# Side-chain swaps in a minibinder against ribonuclease H

The binder covers a helical face of ribonuclease H from Campylobacterota, where lysines and arginines are interspersed with polar and hydrophobic side chains, and reaches onto the neighbouring strands. It is a 65-residue minibinder that meets this surface with two helices and its C-terminal tail.

Target sequence: MKNLTIYCDGACSGNPGRAGSGLALFYDEAKEPILIYGKYLESGTNNIAELNALLRALQIAYKNLDEYQNITIKTDSKYSLDSITKWAYNWERNGWKKKGGEIKNLELIKKSFNLYRHLKDRVSIEYVKGHAGVDGNELADEMARFAIRDRVVGWSRYNN

Starting binder: MKEYENMDEEELWDIHYELLDIERKARNDPSKRYEFEGEPFTYEELKEIKKDVLTFLKKFDVYRR

The two are predicted to dock like this:
């Protein structure tokens, strides 16, 4: 049985500000994690960067279902976790509306929820405490900051 | 039917999301035909199209080992 663990994180300098996203992929059989970064935005938010990272993690998970029996996605964003695993169910039931107006980041949430609900028997999304010495989360955070530093718009593999 | 071979990754994901939605509906009534890209398809045909789109999505897999 093979496992894949995906750490995803977003970063933003200011609010709003320059934003970027990063991931660290831990394949069971690999010696080193795969580091991915991108989705630079000149004027974004931390929540957008976190959602971009989570959506990419879900996409990668979906492409790996044939080879990996269990895939875990880890995020330090309660917003992203709750949006996709809890709130989106009610929002969909209510026609993608909430009291008090529009759901922020709706298109990203819809895409992520669509993949998640298709994957939820094989893929889990778990919270990890940010800045607490969790190596995979720290690598994803570093990749998010590198996406900002280098203004990387498209998803790219970071080579050390 | 579109030529998936020439699409970029975001275009293929958008098609894939649509197929996931239709497949969910079609599973409840697999004898019906469902419109996709202006043509009617059965549940089994939609599953094959989804498989083809995924094959092309995997070509962008810079993350495979």
């Amino acid at each position: 049985m093979k496992n894949l663990t995906i750490y995803c994180d977003g970063a933003c300098s200011g609010n709003p500000g320059r934003a970027g996203s990063g991931l660290a992929l831990f394949y069971d059989e690999a010696k080193e994690p795969i580091l991915i970064y991108g989705k630079y935005l000149e004027s974004g938010t931390n929540n957008i960067a976190e959602l971009n990272a989570l959506l990419r993690a879900l996409q990668i998970a979906y492409k790996n279902l044939d080879e990996y029996q269990n895939i875990t996605i880890k995020t330090d964003s309660k917003y992203s976790l709750d949006s996709i695993t809890k709130w989106a169910y009610n929002w969909e039931r209510n026609g993608w509306k909430k009291k008090g107006g529009e759901i922020k980041n709706l298109e990203l949430i819809k895409k992520s929820f669509n993949l998640y609900r298709h994957l939820k028997d094989r893929v889990s999304i778990e919270y990890v405490k940010g800045h607490a010495g969790v190596d995979g989360n720290e690598l994803a955070d570093e990749m998010a900051r590198f996406a900002i530093r280098d203004r990387v718009v498209g998803w790219s593999r970071y080579n050390n | 039917m579109k030529e998936y071979e020439n699409m970029d990754e975001e275009e293929l994901w958008d098609i894939h999301y649509e197929l996931l939605d239709i497949e969910r509906k079609a599973r409840n009534d697999p004898s019906k035909r469902y419109e996709f890209e202006g043509e009617p398809f059965t549940y089994e045909e939609l599953k094959e199209i989804k498989k083809d789109v995924l094959t092309f999505l995997k070509k962008f897999d810079v993350y495979r080992r």

All structures and binding outcomes here are computational estimates, and none has been measured. Each step makes one or more swaps in the template, meaning the best design so far, and is judged against it.

## The helices and tail along the charged face

Step 1 makes R24Q/L57R/R64L, and predicted affinity falls. The binder's Leu64 rests against target Ile60 but gives up the salt bridge Arg64 makes with target Glu67. The new Arg57 also puts a positive charge beside target Lys63, and binder Lys58 loses its pairing with target Asp66. Poorer charge matching is a plausible cause.

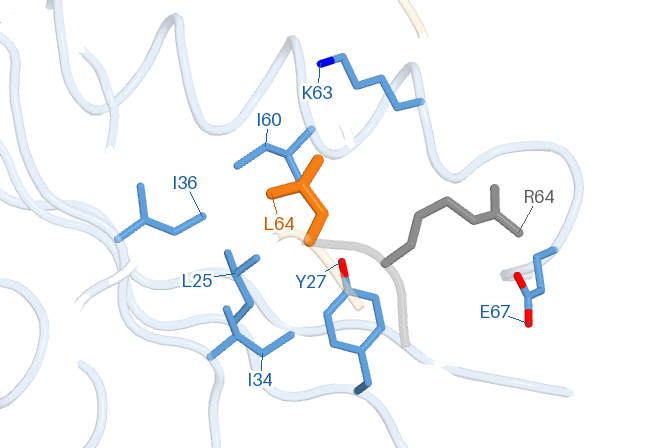
R64L near target Ile60 and Glu67, with the old side chain gray, the new one orange and target residues blue. Only one of the repeated predictions is pictured each time, with dashes for its possible hydrogen bonds; the discussion ignores those that don't recur across predictions.

With W13K/L20Q in step 2, predicted affinity falls sharply. In the template, Trp13 lies against target Gln59, Tyr62, Lys63 and Leu115, while Leu20 meets target His118. The variant cannot be placed reliably, perhaps because two hydrophobic contacts turn polar at once.

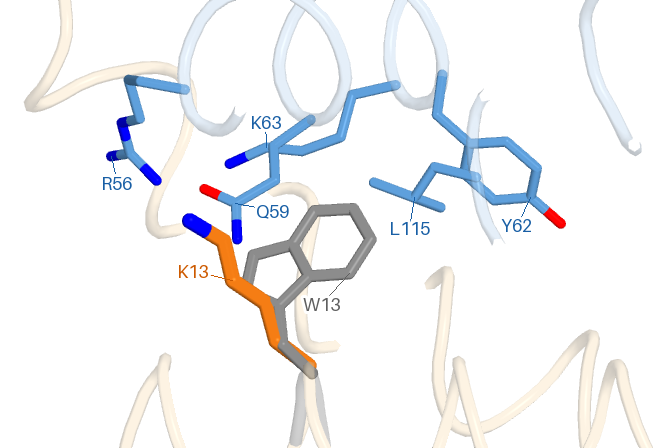
W13K laid onto the earlier pose, near target Gln59, Tyr62, Lys63 and Leu115.

Step 3 tries D14I/K58F/R64T, and predicted affinity drops. Salt bridges to target Lys111, Asp66 and Glu67 all disappear. The new Phe58 leans on target Lys63, which apparently does not compensate.

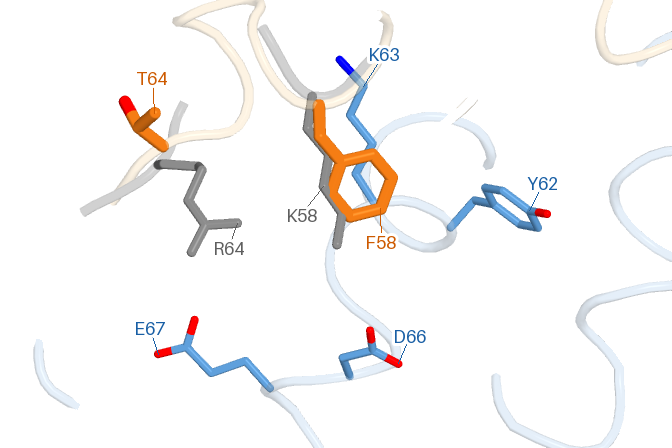
R64T and K58F beside target Lys63, Asp66 and Glu67.

Step 4, E9Q/L57V/D61T, brings a large fall in predicted affinity. The template's Glu9 pairs with target Arg56 and Lys63, so removing acids near these basic residues may be costly. No dependable pose is available to confirm that.

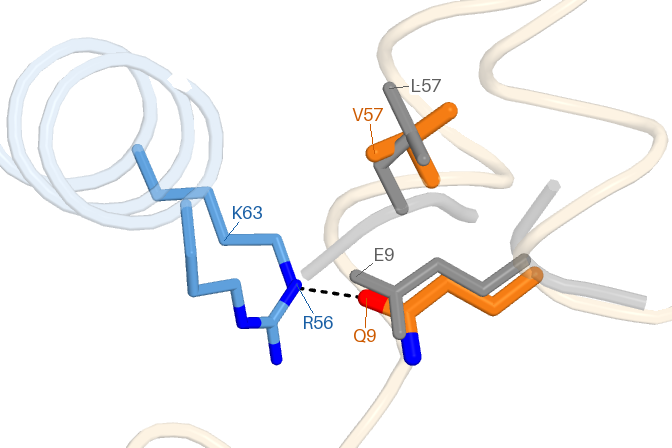
E9Q and L57V with target Arg56 and Lys63.

After D14L/Y17D in step 5, predicted affinity is about level, so the template stays. Leu14 loses the salt bridge to target Lys111, and Asp17 keeps only a backbone hydrogen bond to target Asn114. Fresh packing of binder Leu20 against target Asn114 and Leu115 may offset these losses.

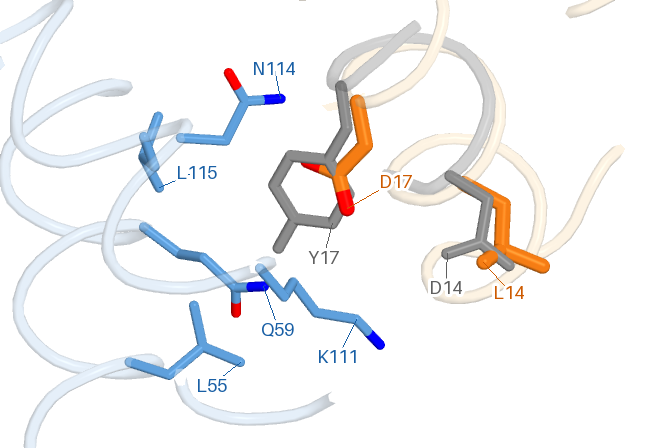
Y17D and D14L near target Gln59, Lys111, Asn114 and Leu115.

Step 6 introduces E9Y/L20T, and predicted affinity falls steeply. It removes the acid that pairs with target Arg56 and shortens the side chain facing target His118. Either could matter, and the modelled complex is too uncertain to tell them apart.

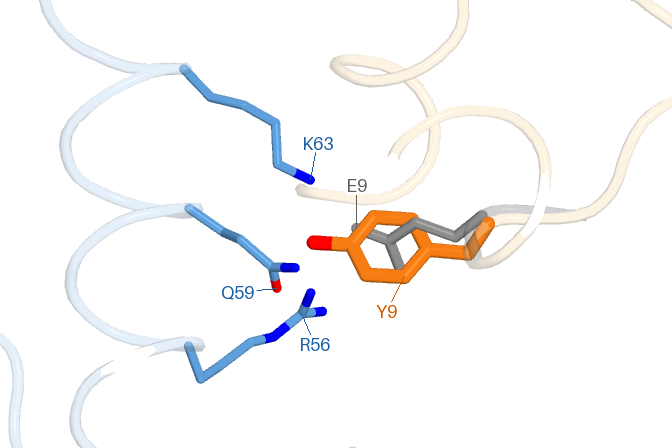
E9Y laid onto the earlier pose, with target Arg56, Gln59 and Lys63.

## The far end of helix 1 and the following loop

P30K, in step 7, leaves predicted affinity essentially unchanged and is not kept. Neither proline nor lysine makes lasting contact with the target from this loop position.

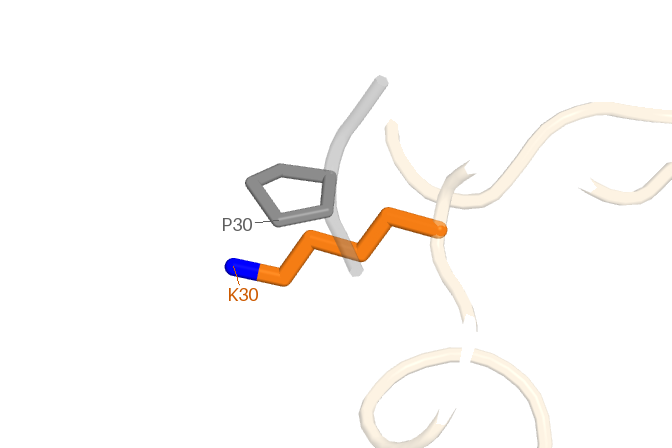
P30K, with no target residue close enough to draw.

Step 8 makes D21I, and predicted affinity rises. Binder Asp21 hydrogen-bonds to target Asn114, whereas Ile21 packs against it, and neighbouring Leu20 gains contact with target Leu115. A nonpolar side chain may be easier to bury here than a carboxylate with no charged partner. Ile21 joins the template.

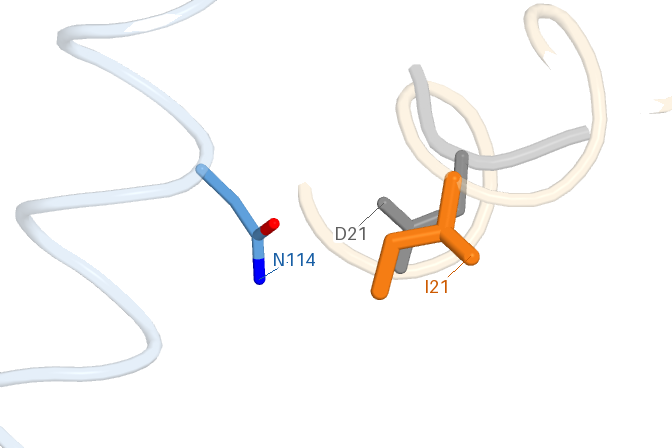
D21I beside target Asn114.

## Helix 2 and the tail around target Lys63

Step 9 tests K58R/R64K, and predicted affinity holds steady. Binder Arg58 keeps the salt bridge to target Asp66 and adds a hydrogen bond to the backbone of target Lys63, while binder Lys64 lets go of target Tyr27 and Glu67. Gains and losses seem to cancel, and the template stands.

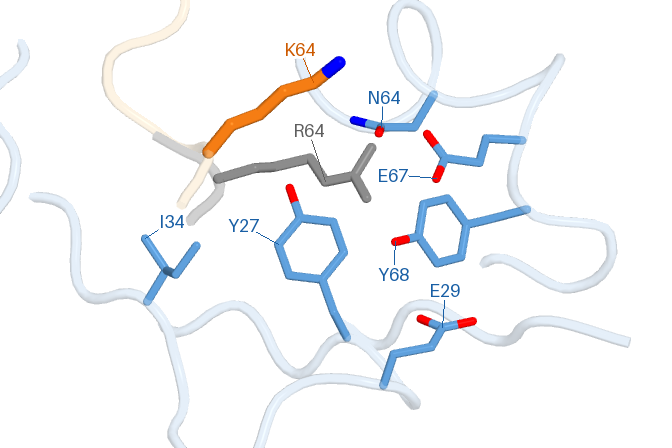
R64K near target Tyr27, Glu29 and Glu67.

With D8N/K58D/Y63W in step 10, predicted affinity goes up. Binder Asp58 pairs with target Lys63 in place of the old bridge to target Asp66, and binder Asp61 joins it on that lysine. Binder Trp63 gives up tyrosine's hydrogen bond to target Arg56 but spreads across target Leu25, Ile36, Ile60, Lys63 and Asn64. Binder position 8 has no stable contact, so the larger ring and the charge reversal are the likelier contributors. All three swaps carry forward.

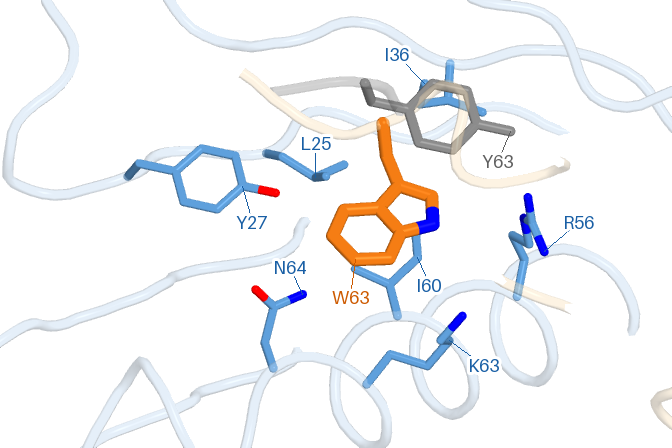
Y63W among target Leu25, Tyr27, Ile36, Ile60, Lys63 and Asn64.

## Packing along the two helices

Step 11 is Y17W, and predicted affinity declines. Binder Tyr17 hydrogen-bonds to target Gln59 and touches target Lys111 and Leu115, while tryptophan lies against target Lys110, Lys111 and Asn114. Binder Leu20 and Ile21 each lose a contact too, suggesting that the bigger ring unsettles its neighbours.

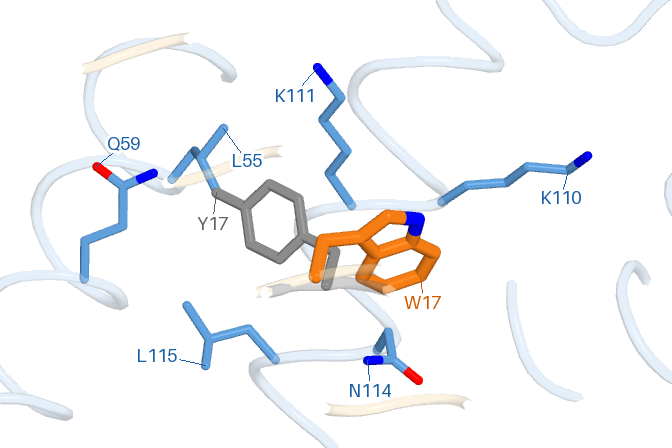
Y17W near target Gln59, Lys110, Lys111 and Asn114.

In step 12, L54W/L57Y/R65K sends predicted affinity far down. Both new aromatics press on target Lys63, whose salt bridge with binder Asp58 disappears, and binder Lys65 lacks arginine's contact with target Ile34. Crowding around the target lysine is one possible explanation.

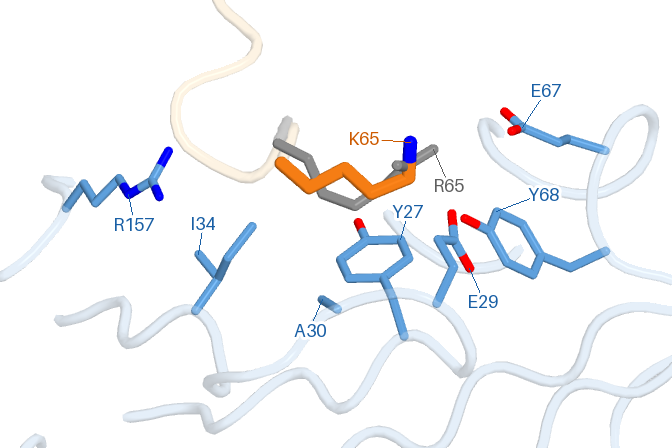
R65K beside target Tyr27, Glu29 and Ile34.

Step 13 makes W13F alone, and predicted affinity falls heavily. The template's Trp13 spans target Gln59 and Lys63, but phenylalanine reaches only the glutamine. An aromatic ring by itself seems insufficient.

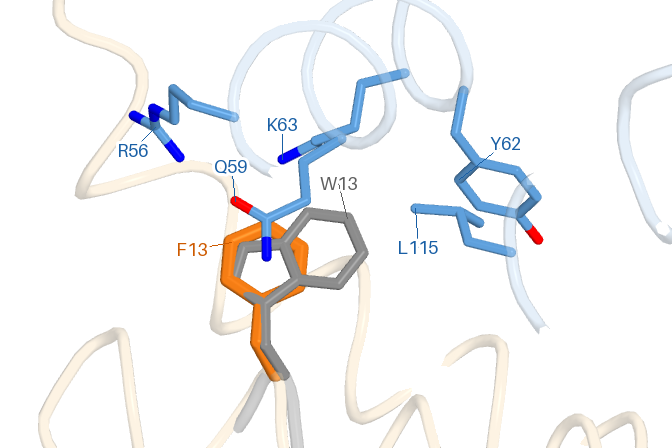
W13F with target Gln59, Tyr62 and Lys63.

W13S follows in step 14, and predicted affinity falls, though less than with phenylalanine. Serine only grazes target Gln59, and binder Tyr17 shifts its hydrogen bond from that residue to target Asn114. Tryptophan is preferred over both replacements, but the contacts do not explain why serine costs less.

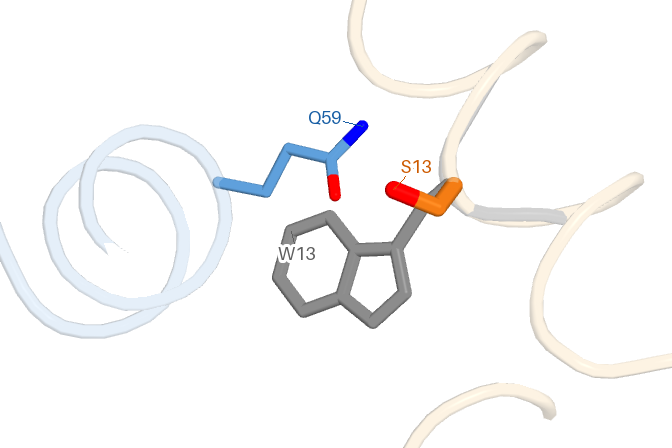
W13S near target Gln59, with the old binder laid onto the new pose.

Step 15 combines L20P/I21V, and the fall in predicted affinity is large. Binder Pro20 keeps target His118 but trades target Leu115 for Tyr62, while binder Val21 loses touch with target Asn114. Proline lacks a backbone NH and may also strain the helix.

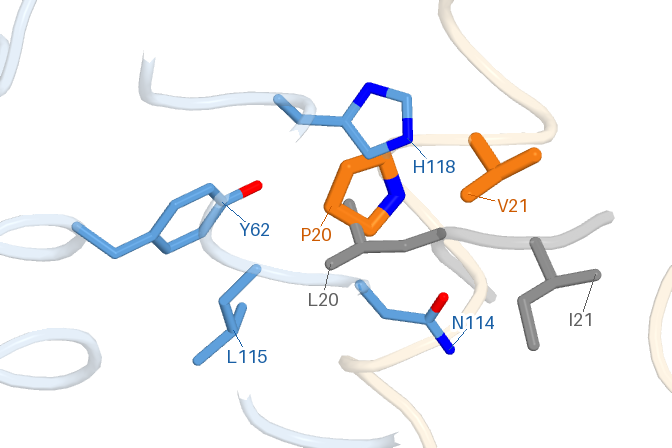
L20P and I21V near target Tyr62, Asn114, Leu115 and His118.

## The middle of helix 1 and the tip of the tail

Step 16 brings Y17Q/R65M, and predicted affinity rises. Binder Gln17 leaves target Gln59 and Leu115, hydrogen-bonding to target Asn114 and the backbone of target Lys111. Binder Met65 sacrifices a salt bridge to target Glu29 but keeps the packing against target Tyr27, Glu29 and Ile34, and adds Ala30. Either swap could account for the gain, and both enter the template.

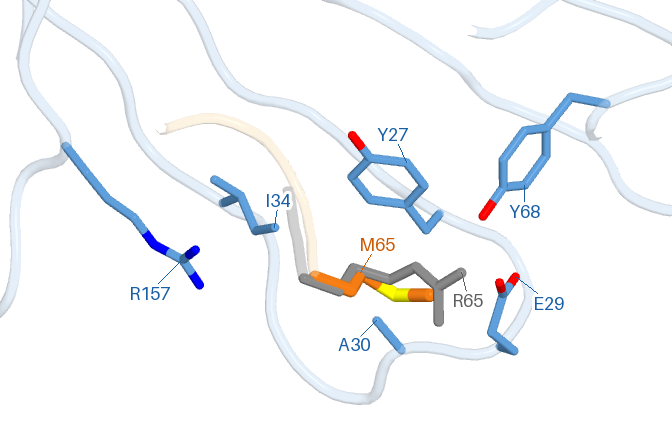
R65M among target Tyr27, Glu29, Ala30 and Ile34.

Under Y4F/Q17Y in step 17, predicted affinity drops. Binder Tyr17 recovers its earlier contacts but lacks glutamine's bond to the backbone of target Lys111. Since binder position 4 makes no consistent contact either way, this points to a preference for Gln17.

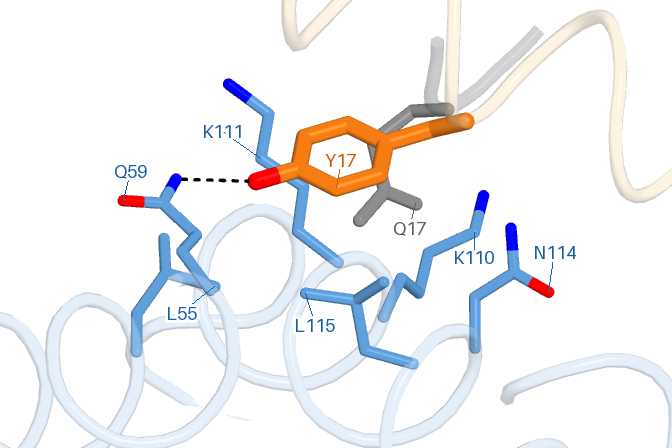
Q17Y beside target Gln59, Lys111, Asn114 and Leu115.

Step 18 applies D58W/M65R, and predicted affinity falls a long way. Binder Trp58 touches target Lys63 but cannot pair with its charge. Binder Arg65 merely brushes target Arg157, leaving the patch that methionine covers. The two effects cannot be separated, and neither swap is kept.

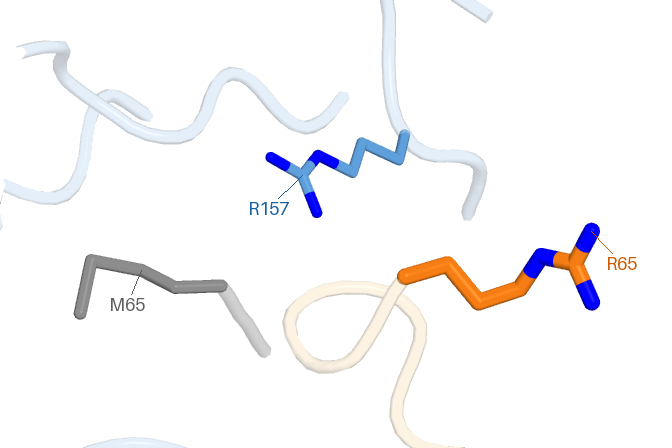
M65R near target Arg157, with the old binder laid onto the new pose.

## The interface as a whole

The best design is the one from step 16. It carries D8N/Y17Q/D21I/K58D/Y63W/R65M, has a confidently modelled interface, and stands far above the start in predicted affinity.

Final binder: MKEYENMNEEELWDIHQELLIIERKARNDPSKRYEFEGEPFTYEELKEIKKDVLTFLDKFDVWRM

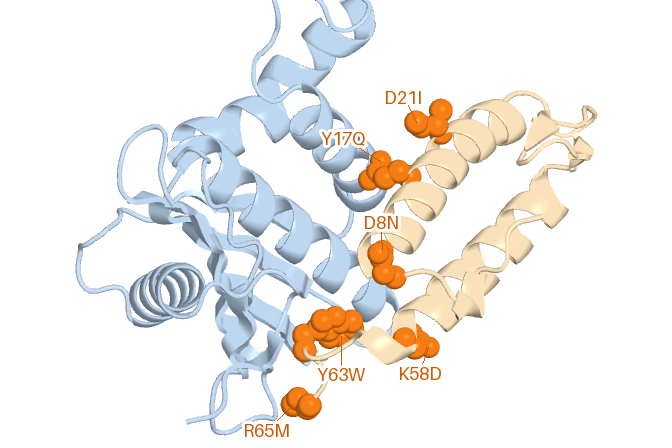
The final complex, with the target pale blue, the binder pale orange and side chains that differ from the start as orange spheres.

On helix 1, the predictions favor Trp13 against target Gln59 and Lys63, and a glutamine at 17 bonding to target Lys111 and Asn114. They prefer isoleucine to aspartate at 21, although its direct contact does not persist in the final model. They also appear to favor an acid at 9 for target Arg56 and leucine at 20 for target Leu115 and His118, though that evidence comes from combined swaps.

On helix 2 and the tail, the favored combination places acids at 58 and 61 around target Lys63, tryptophan at 63 over target Ile36 and Ile60, and methionine at 65 against target Tyr27 and Ile34. The predictions argue against shrinking binder Trp13 or putting tryptophan at 17. Less directly, they also discourage polar residues or proline at 20, neutralizing position 9, and loading helix 2 with bulky aromatics beside target Lys63.